# Fitting a minibinder to a Vibrio GatB/YqeY protein

A tyrosine, flanked by an arginine and a methionine, marked the largely helical site on the target, a GatB/YqeY domain-containing protein from Vibrio. Its partner was a helical minibinder of 89 residues.

Target sequence: MNMYQRLRNEKVRALKEKDSVAKRLIPYVLSMANTKDGLVGGSAGAEPSDAAIFDSINKTISANKDLLENKECANLRAEIAFLETLLPDVMGEDELRKVMSELQFETIGDAMKQLSQQYPGKFEKPMASKIAREML

Starting binder: SEEKLEALRKIVRELMPIIEAGEKTFKELFNITKEKIREYGFDPNDPEVIKELMKLVVDEENEEASTLLRPVLIAVLDEAEIAKALAEQ

Co-folded model of the target and the binder:
């Protein structure tokens, strides 16, 4: 099931459960993804790519996190929480720092090998590389 | 500067009624937003301008309109960051 279909299923769930955050965000994620893919409303059921959908989700999370550094806002946190449920099960920076603090490594390459063995597909490589550099 | 900040506030305040009217598609709002930024002499491809606009939108008292405008600004910011990255190659 691609991300477009998953979001349509999530819209149904959000209506049933009265999840106002998901109900509001799903149309915006799709609109941003359509804009990024250059899709126009001329085709019925225009379907943005999985890449455009994930990019739109990640861009929204990043923007909300930057805004939260300036001002606390419960709505922005609720948006992040919902959007993160749509991403692959990947460790965030805090969790990744925690698991990496329990590893013993002398090089970035050694850290990446251990992470790939213990947490395959569960971490972002640029983030892990950054954290490994900070711990050495 | 105070003059720059006041101009950015005017951009947000002028976009709010357009958003509230609910008559524009997301793509139209995306383009209208970029045109409004240019109208006040700013570069819509400058990510720092867009980031400042987003901060002002979060501070707006009209929570409904600001919630609708923020996703449009996120899309504009994304385009601006791509443009900046390409210019640095």
């Amino acid at each position: 099931m691609n991300m477009y279909q998953r979001l349509r299923n999530e819209k149904v769930r959000a209506l049933k459960e009265k999840d106002s955050v998901a109900k509001r965000l799903i149309p915006y994620v799709l609109s941003m993804a359509n804009t990024k893919d250059g899709l126009v409303g001329g085709s019925a059921g225009a379907e943005p790519s999985d890449a455009a959908i994930f990019d739109s989700i990640n861009k929204t999370i990043s923007a909300n996190k930057d805004l939260l550094e300036n001002k606390e806002c419960a709505n922005l946190r609720a948006e992040i929480a919902f959007l993160e449920t749509l991403l692959p099960d990947v460790m965030g920076e805090d969790e990744l720092r925690k698991v990496m603090s329990e590893l013993q490594f002398e090089t970035i390459g050694d850290a990446m090998k251990q992470l790939s063995q213990q947490y395959p597909g569960k971490f972002e490589k640029p983030m892990a590389s950054k954290i490994a550099r900070e711990m050495l | 500067s105070e003059e720059k900040l006041e101009a950015l506030r005017k951009i947000v305040r002028e976009l709010m009624p357009i958003i509230e009217a609910g008559e524009k598609t997301f793509k139209e709002l995306f383009n209208i937003t970029k045109e409004k930024i240019r109208e006040y002499g700013f570069d819509p491809n400058d990510p720092e301008v867009i980031k400042e606009l987003m901060k002002l939108v979060v501070d707006e008292e009209n929570e409904e309109a600001s919630t609708l405008l923020r996703p449009v600004l996120i899309a504009v910011l994304d385009e601006a960051e791509i443009a900046k990255a390409l210019a640095e190659q």

All structures and outcomes here were computed, with each swap's effect inferred from a prediction rather than measured. Each mutant was made from the template, the best design up to that point, and compared with it.

At the start, binder helix 4 ran past the target's R24, Y28 and M32, with charged contacts from R70 and D78. Helix 2 brought F26 to the same face, and helix 3 met the target's L67, N70 and K71.

## K to M at position 27

With this swap, predicted binding deteriorated sharply, and the complex could not be modelled reliably. The binder's K27, in helix 2, had made no persistent contact with the target, so the contacts did not explain the loss.

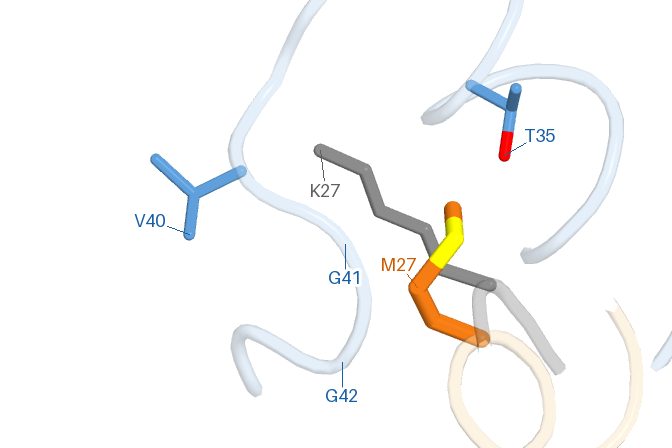
K to M at position 27 near target T35, V40, G41 and G42, with the old side chain gray, the new one orange and target residues blue. Here and below, any dashes link polar atoms that lie close in one sampled model; only those that persist from model to model count as bonds in the text.

## F to M at position 26 and K to N at position 55

This mutant was a heavy loser in predicted binding, and its placement was uncertain. The binder's F26 had rested against target Y28, S31 and M32, and its K55, in helix 3, against target N70. Trading a flat ring for a flexible chain could have loosened the first patch, and shortening the lysine the second. Neither swap could be blamed alone.

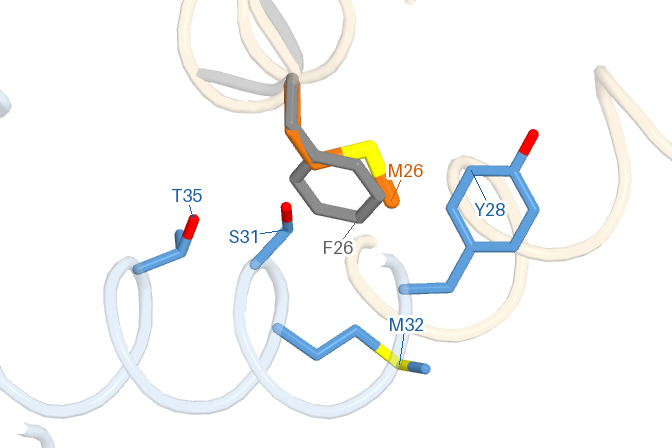
F to M at position 26, laid onto the earlier design's pose, with target Y28, S31, M32 and T35.

## I to V at position 74

This swap weakened predicted binding. The binder's I74, in helix 4, had nestled among target M32, K59, T60 and A63. Valine gave up K59 and reached Y28, while binder D78 picked up M32. One carbon shorter, valine probably filled the space less well.

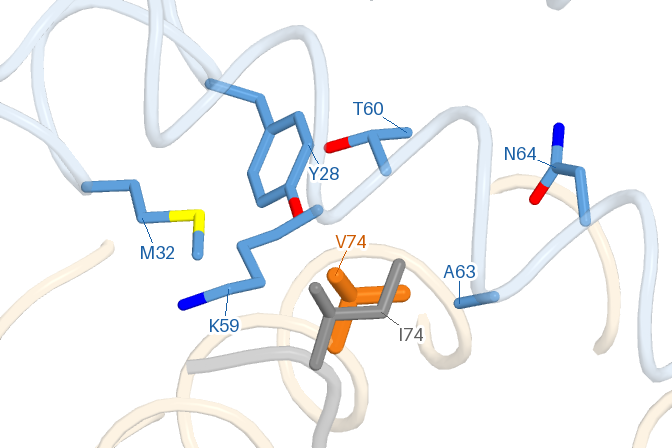
I to V at position 74, with target Y28, M32, K59, T60, A63 and N64.

## I to T at position 74

The modelled interface was plausibly far less stable after this swap, and no dependable arrangement emerged. Threonine is about the size of valine but carries a hydroxyl. Its poorer showing suggested that the surface around target M32 and A63 favored a nonpolar partner.

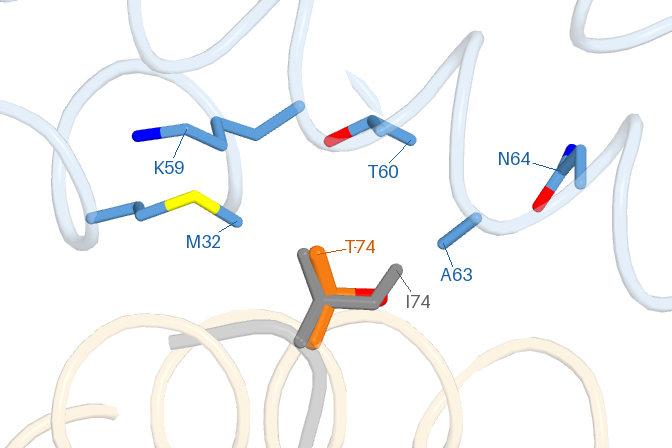
I to T at position 74, with target M32, K59, T60, A63 and N64.

## F to L at position 26 and R to Q at position 70

The predicted outcome against the template was a large loss, with no trustworthy model of the complex. The binder's R70, in helix 4, had formed a salt bridge with target E79, hydrogen-bonded to N64 and leaned on L76, although it lay near the positive R24. Glutamine could not supply that charge, and leucine lacked the ring that had met target Y28. Either swap, or both, might have been responsible.

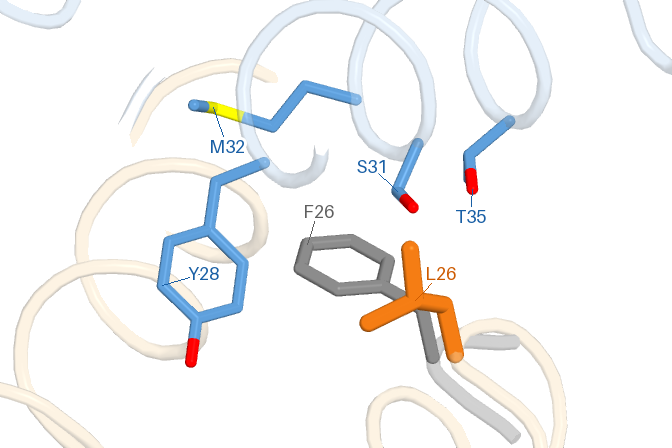
F to L at position 26, laid onto the earlier design's pose, with target Y28, S31, M32 and T35.

## R to E at position 70

Predicted binding fell steeply, again without a settled placement. Glutamate might have suited the target's R24, but it put a negative charge where arginine had paired with target E79. That pairing, along with arginine's reach, apparently outweighed any repulsion from R24.

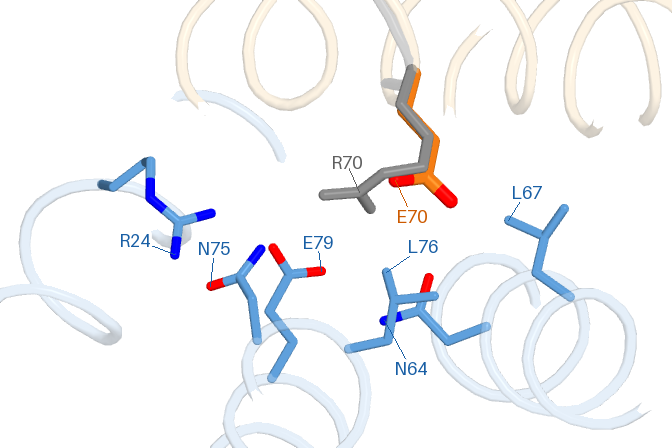
R to E at position 70, laid onto the earlier design's pose, with target R24, N64, L67, N75, L76 and E79.

## L to F at position 68

This swap was a winner in predicted binding and became the template. The binder's L68, in helix 4, had lain against target Y28, yet phenylalanine only grazed it. Elsewhere, binder V58 reached target L76, and E61 replaced D59 as the salt-bridge partner of target K71. Binder D59 now held K71 through a backbone hydrogen bond, and I74 left target K59. The larger ring may have acted indirectly, by adjusting how the helices sat.

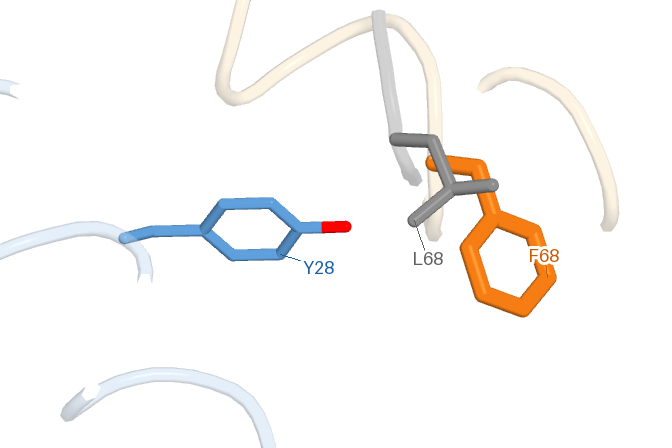
L to F at position 68, with target Y28.

## D to E at position 59 and E to K at position 61

Together these swaps greatly weakened predicted binding. Binder D59, in helix 3, and E61, in the following loop, had both engaged target K71, and neither replacement kept a lasting contact. Binder V58 also left target L76, although F68 settled against Y28. Losing the hold on K71 plausibly hurt this template, but the swaps' separate roles were unresolved.

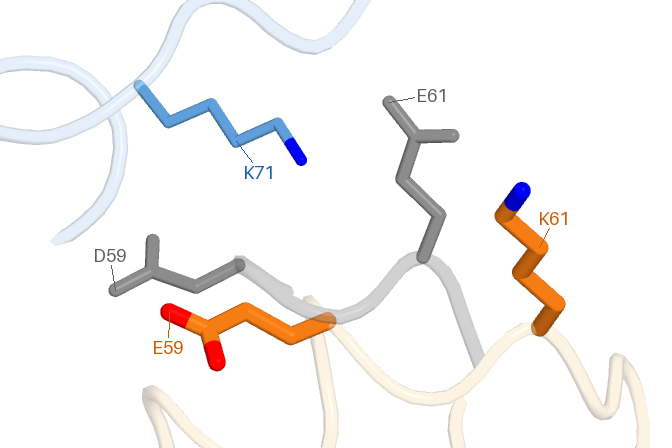
D to E at position 59 and E to K at position 61, with target K71.

## A to M at position 75

The modelled interface was plausibly more stable after this swap, which was carried forward. The binder's A75, in helix 4, had only brushed target M32. Methionine extended across M32, T35 and K36, and its long, flexible, nonpolar chain probably covered surface that alanine could not reach.

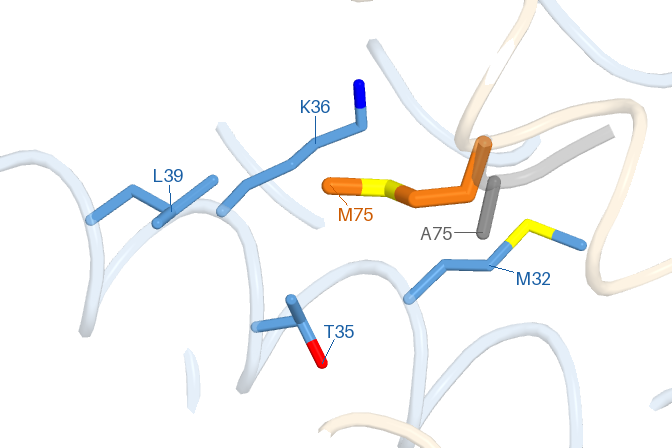
A to M at position 75, with target M32, T35, K36 and L39.

## I to S at position 74

The predicted outcome was a large loss relative to the template. Serine hydrogen-bonded to target K59 but abandoned isoleucine's contacts with M32, T60 and A63, and the binder shifted. Its helix 2 gained backbone hydrogen bonds to target S31, while helix 3 lost contacts with target L67 and N70. As with threonine, a small polar group seemed a poor substitute for nonpolar bulk.

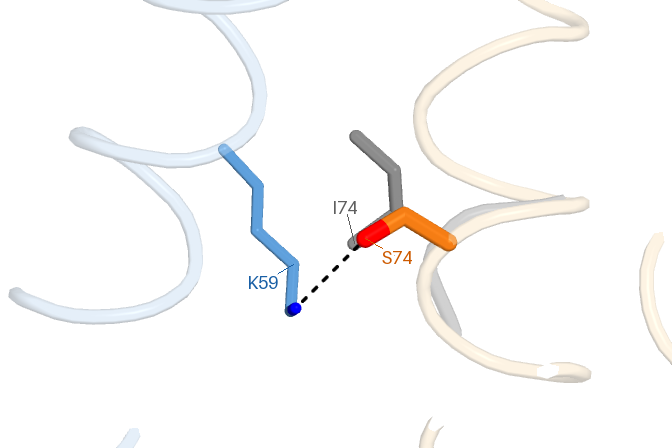
I to S at position 74, with the old binder laid onto the new pose and target K59 drawn.

## D to E at position 59 and P to Y at position 71

Predicted binding improved, and both swaps entered the template. The binder's P71, in helix 4, had touched only target Y28. Tyrosine lay against R24, L25, Y28 and E79 and hydrogen-bonded to R24 and E79, its ring and hydroxyl suiting a patch of mixed character.

Binder E59 formed a salt bridge with target K71, replacing D59's hydrogen bonds to N70 and K71. Binder E61 lost its own bridge, I74 left target M32, and R70 no longer crowded target R24. This mutant alone could not divide the credit between the swaps.

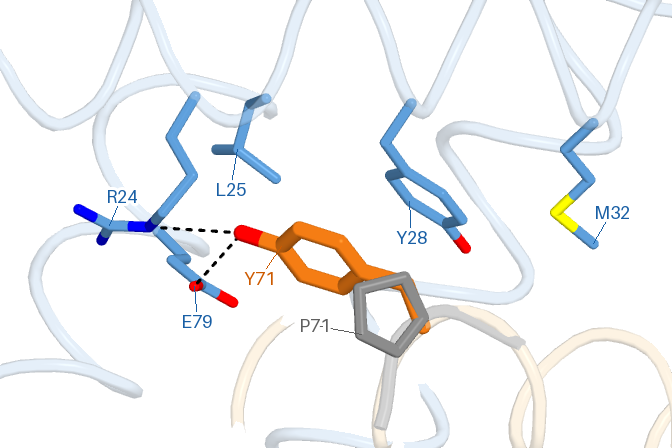
P to Y at position 71, with target R24, L25, Y28, M32 and E79.

## R to P at position 70

This swap was a loser by a wide margin in predicted binding, and the binder could not be placed with confidence. Proline could not reproduce arginine's links to target N64, L76 and E79, and it may also have distorted helix 4.

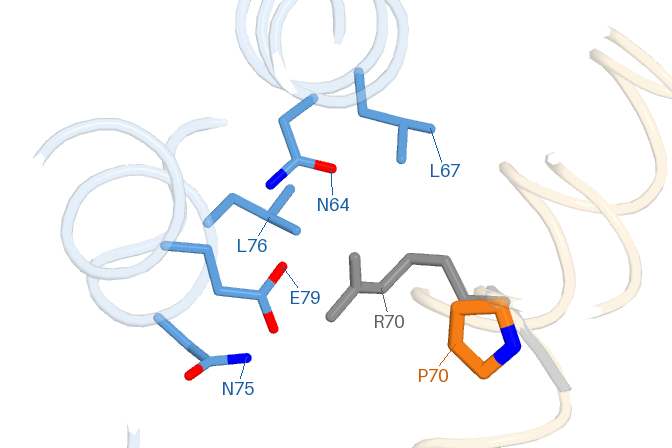
R to P at position 70, laid onto the earlier design's pose, with target N64, L67, N75, L76 and E79.

## Y to P at position 71

Restoring proline weakened predicted binding. The position lost target R24, L25 and E79, keeping only Y28. Binder E61 took back the salt bridge to target K71 from E59, and V58 regained target L76. Because E59 remained in the sequence, this reversal showed that tyrosine itself contributed to the prediction.

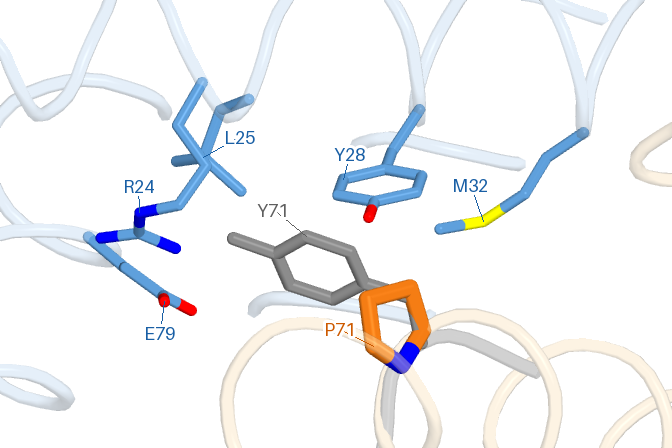
Y to P at position 71, with target R24, L25, Y28, M32 and E79.

## T to S at position 25 and N to E at position 31

The modelled interface was plausibly as stable as before, and the template stayed. Neither binder position, 25 in a loop or 31 in helix 2, engaged the target consistently before or after, which fitted the lack of effect.

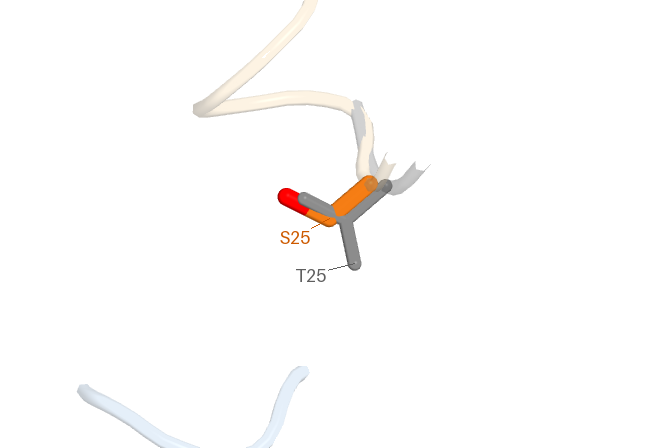
T to S at position 25, with no target residue close enough to draw.

## T to S at position 67

Against the template, the predicted outcome was a wash, and the swap was not kept. The binder's T67, in helix 4, had rested on target R24, whereas serine hydrogen-bonded to target N75. Binder E63 also reached N75, while E59 lost its bridge to target K71. These changes may have offset one another.

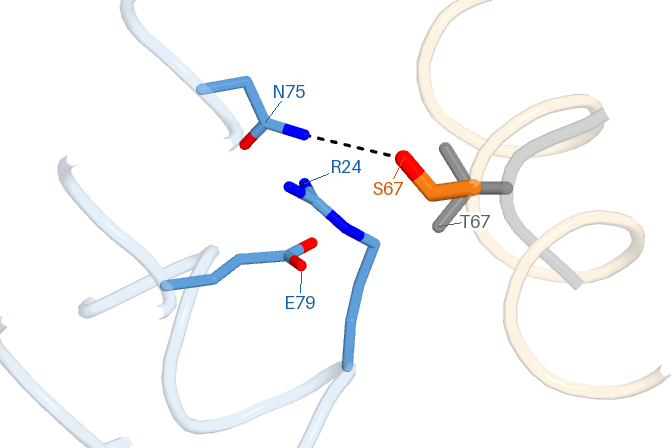
T to S at position 67, with target R24, N75 and E79.

## E to K at position 61

Predicted binding held steady, leaving the template in place. Neither residue at this binder loop position kept a contact with the target. Elsewhere, binder Y71 traded target R24 for T60, E63 formed a salt bridge with R24, and T67 met Y28. The E59 and K61 combination that had fared badly earlier was thus tolerated alongside Y71 and M75, perhaps because helix 4 now carried more of the interface.

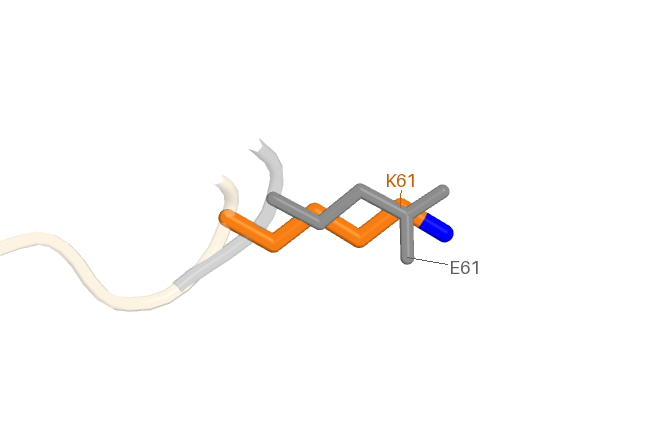
E to K at position 61, with no target residue close enough to draw.

## What the target favored

The best design combined D to E at position 59, L to F at position 68, P to Y at position 71 and A to M at position 75. Its predicted binding was far better than the starting binder's, and its interface was modelled with confidence.

Final binder: SEEKLEALRKIVRELMPIIEAGEKTFKELFNITKEKIREYGFDPNDPEVIKELMKLVVEEENEEASTFLRYVLIMVLDEAEIAKALAEQ

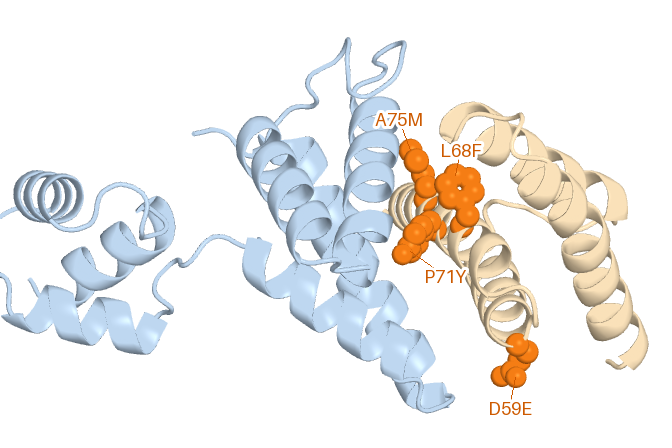
The whole final complex, with the target pale blue, the binder pale orange and side chains that differ from the start as orange spheres.

The predictions favored a binder anchored by helix 4. Position 70 called for arginine facing target E79 and N64, and position 71 for tyrosine spanning target R24, Y28 and E79. Nonpolar bulk suited positions 74 and 75, with isoleucine against target T60 and A63 and methionine across M32, T35 and K36. Phenylalanine was preferred to leucine at 68 despite little direct contact.

Around this core, binder F26 covered target Y28, S31 and M32, helix 3 met target L67 and N70, and E59 paired with target K71. Binder D78 bridged target K36 and K59 despite the nearby negative D55. However, D78 was never swapped, and F26 was changed only alongside other swaps.

The predictions argued against smaller or polar residues at binder position 74, charge reversal or proline at 70, and methionine at 27. They tolerated the swaps tried at 25, 31 and 67, while lysine at 61 was acceptable only in the later template.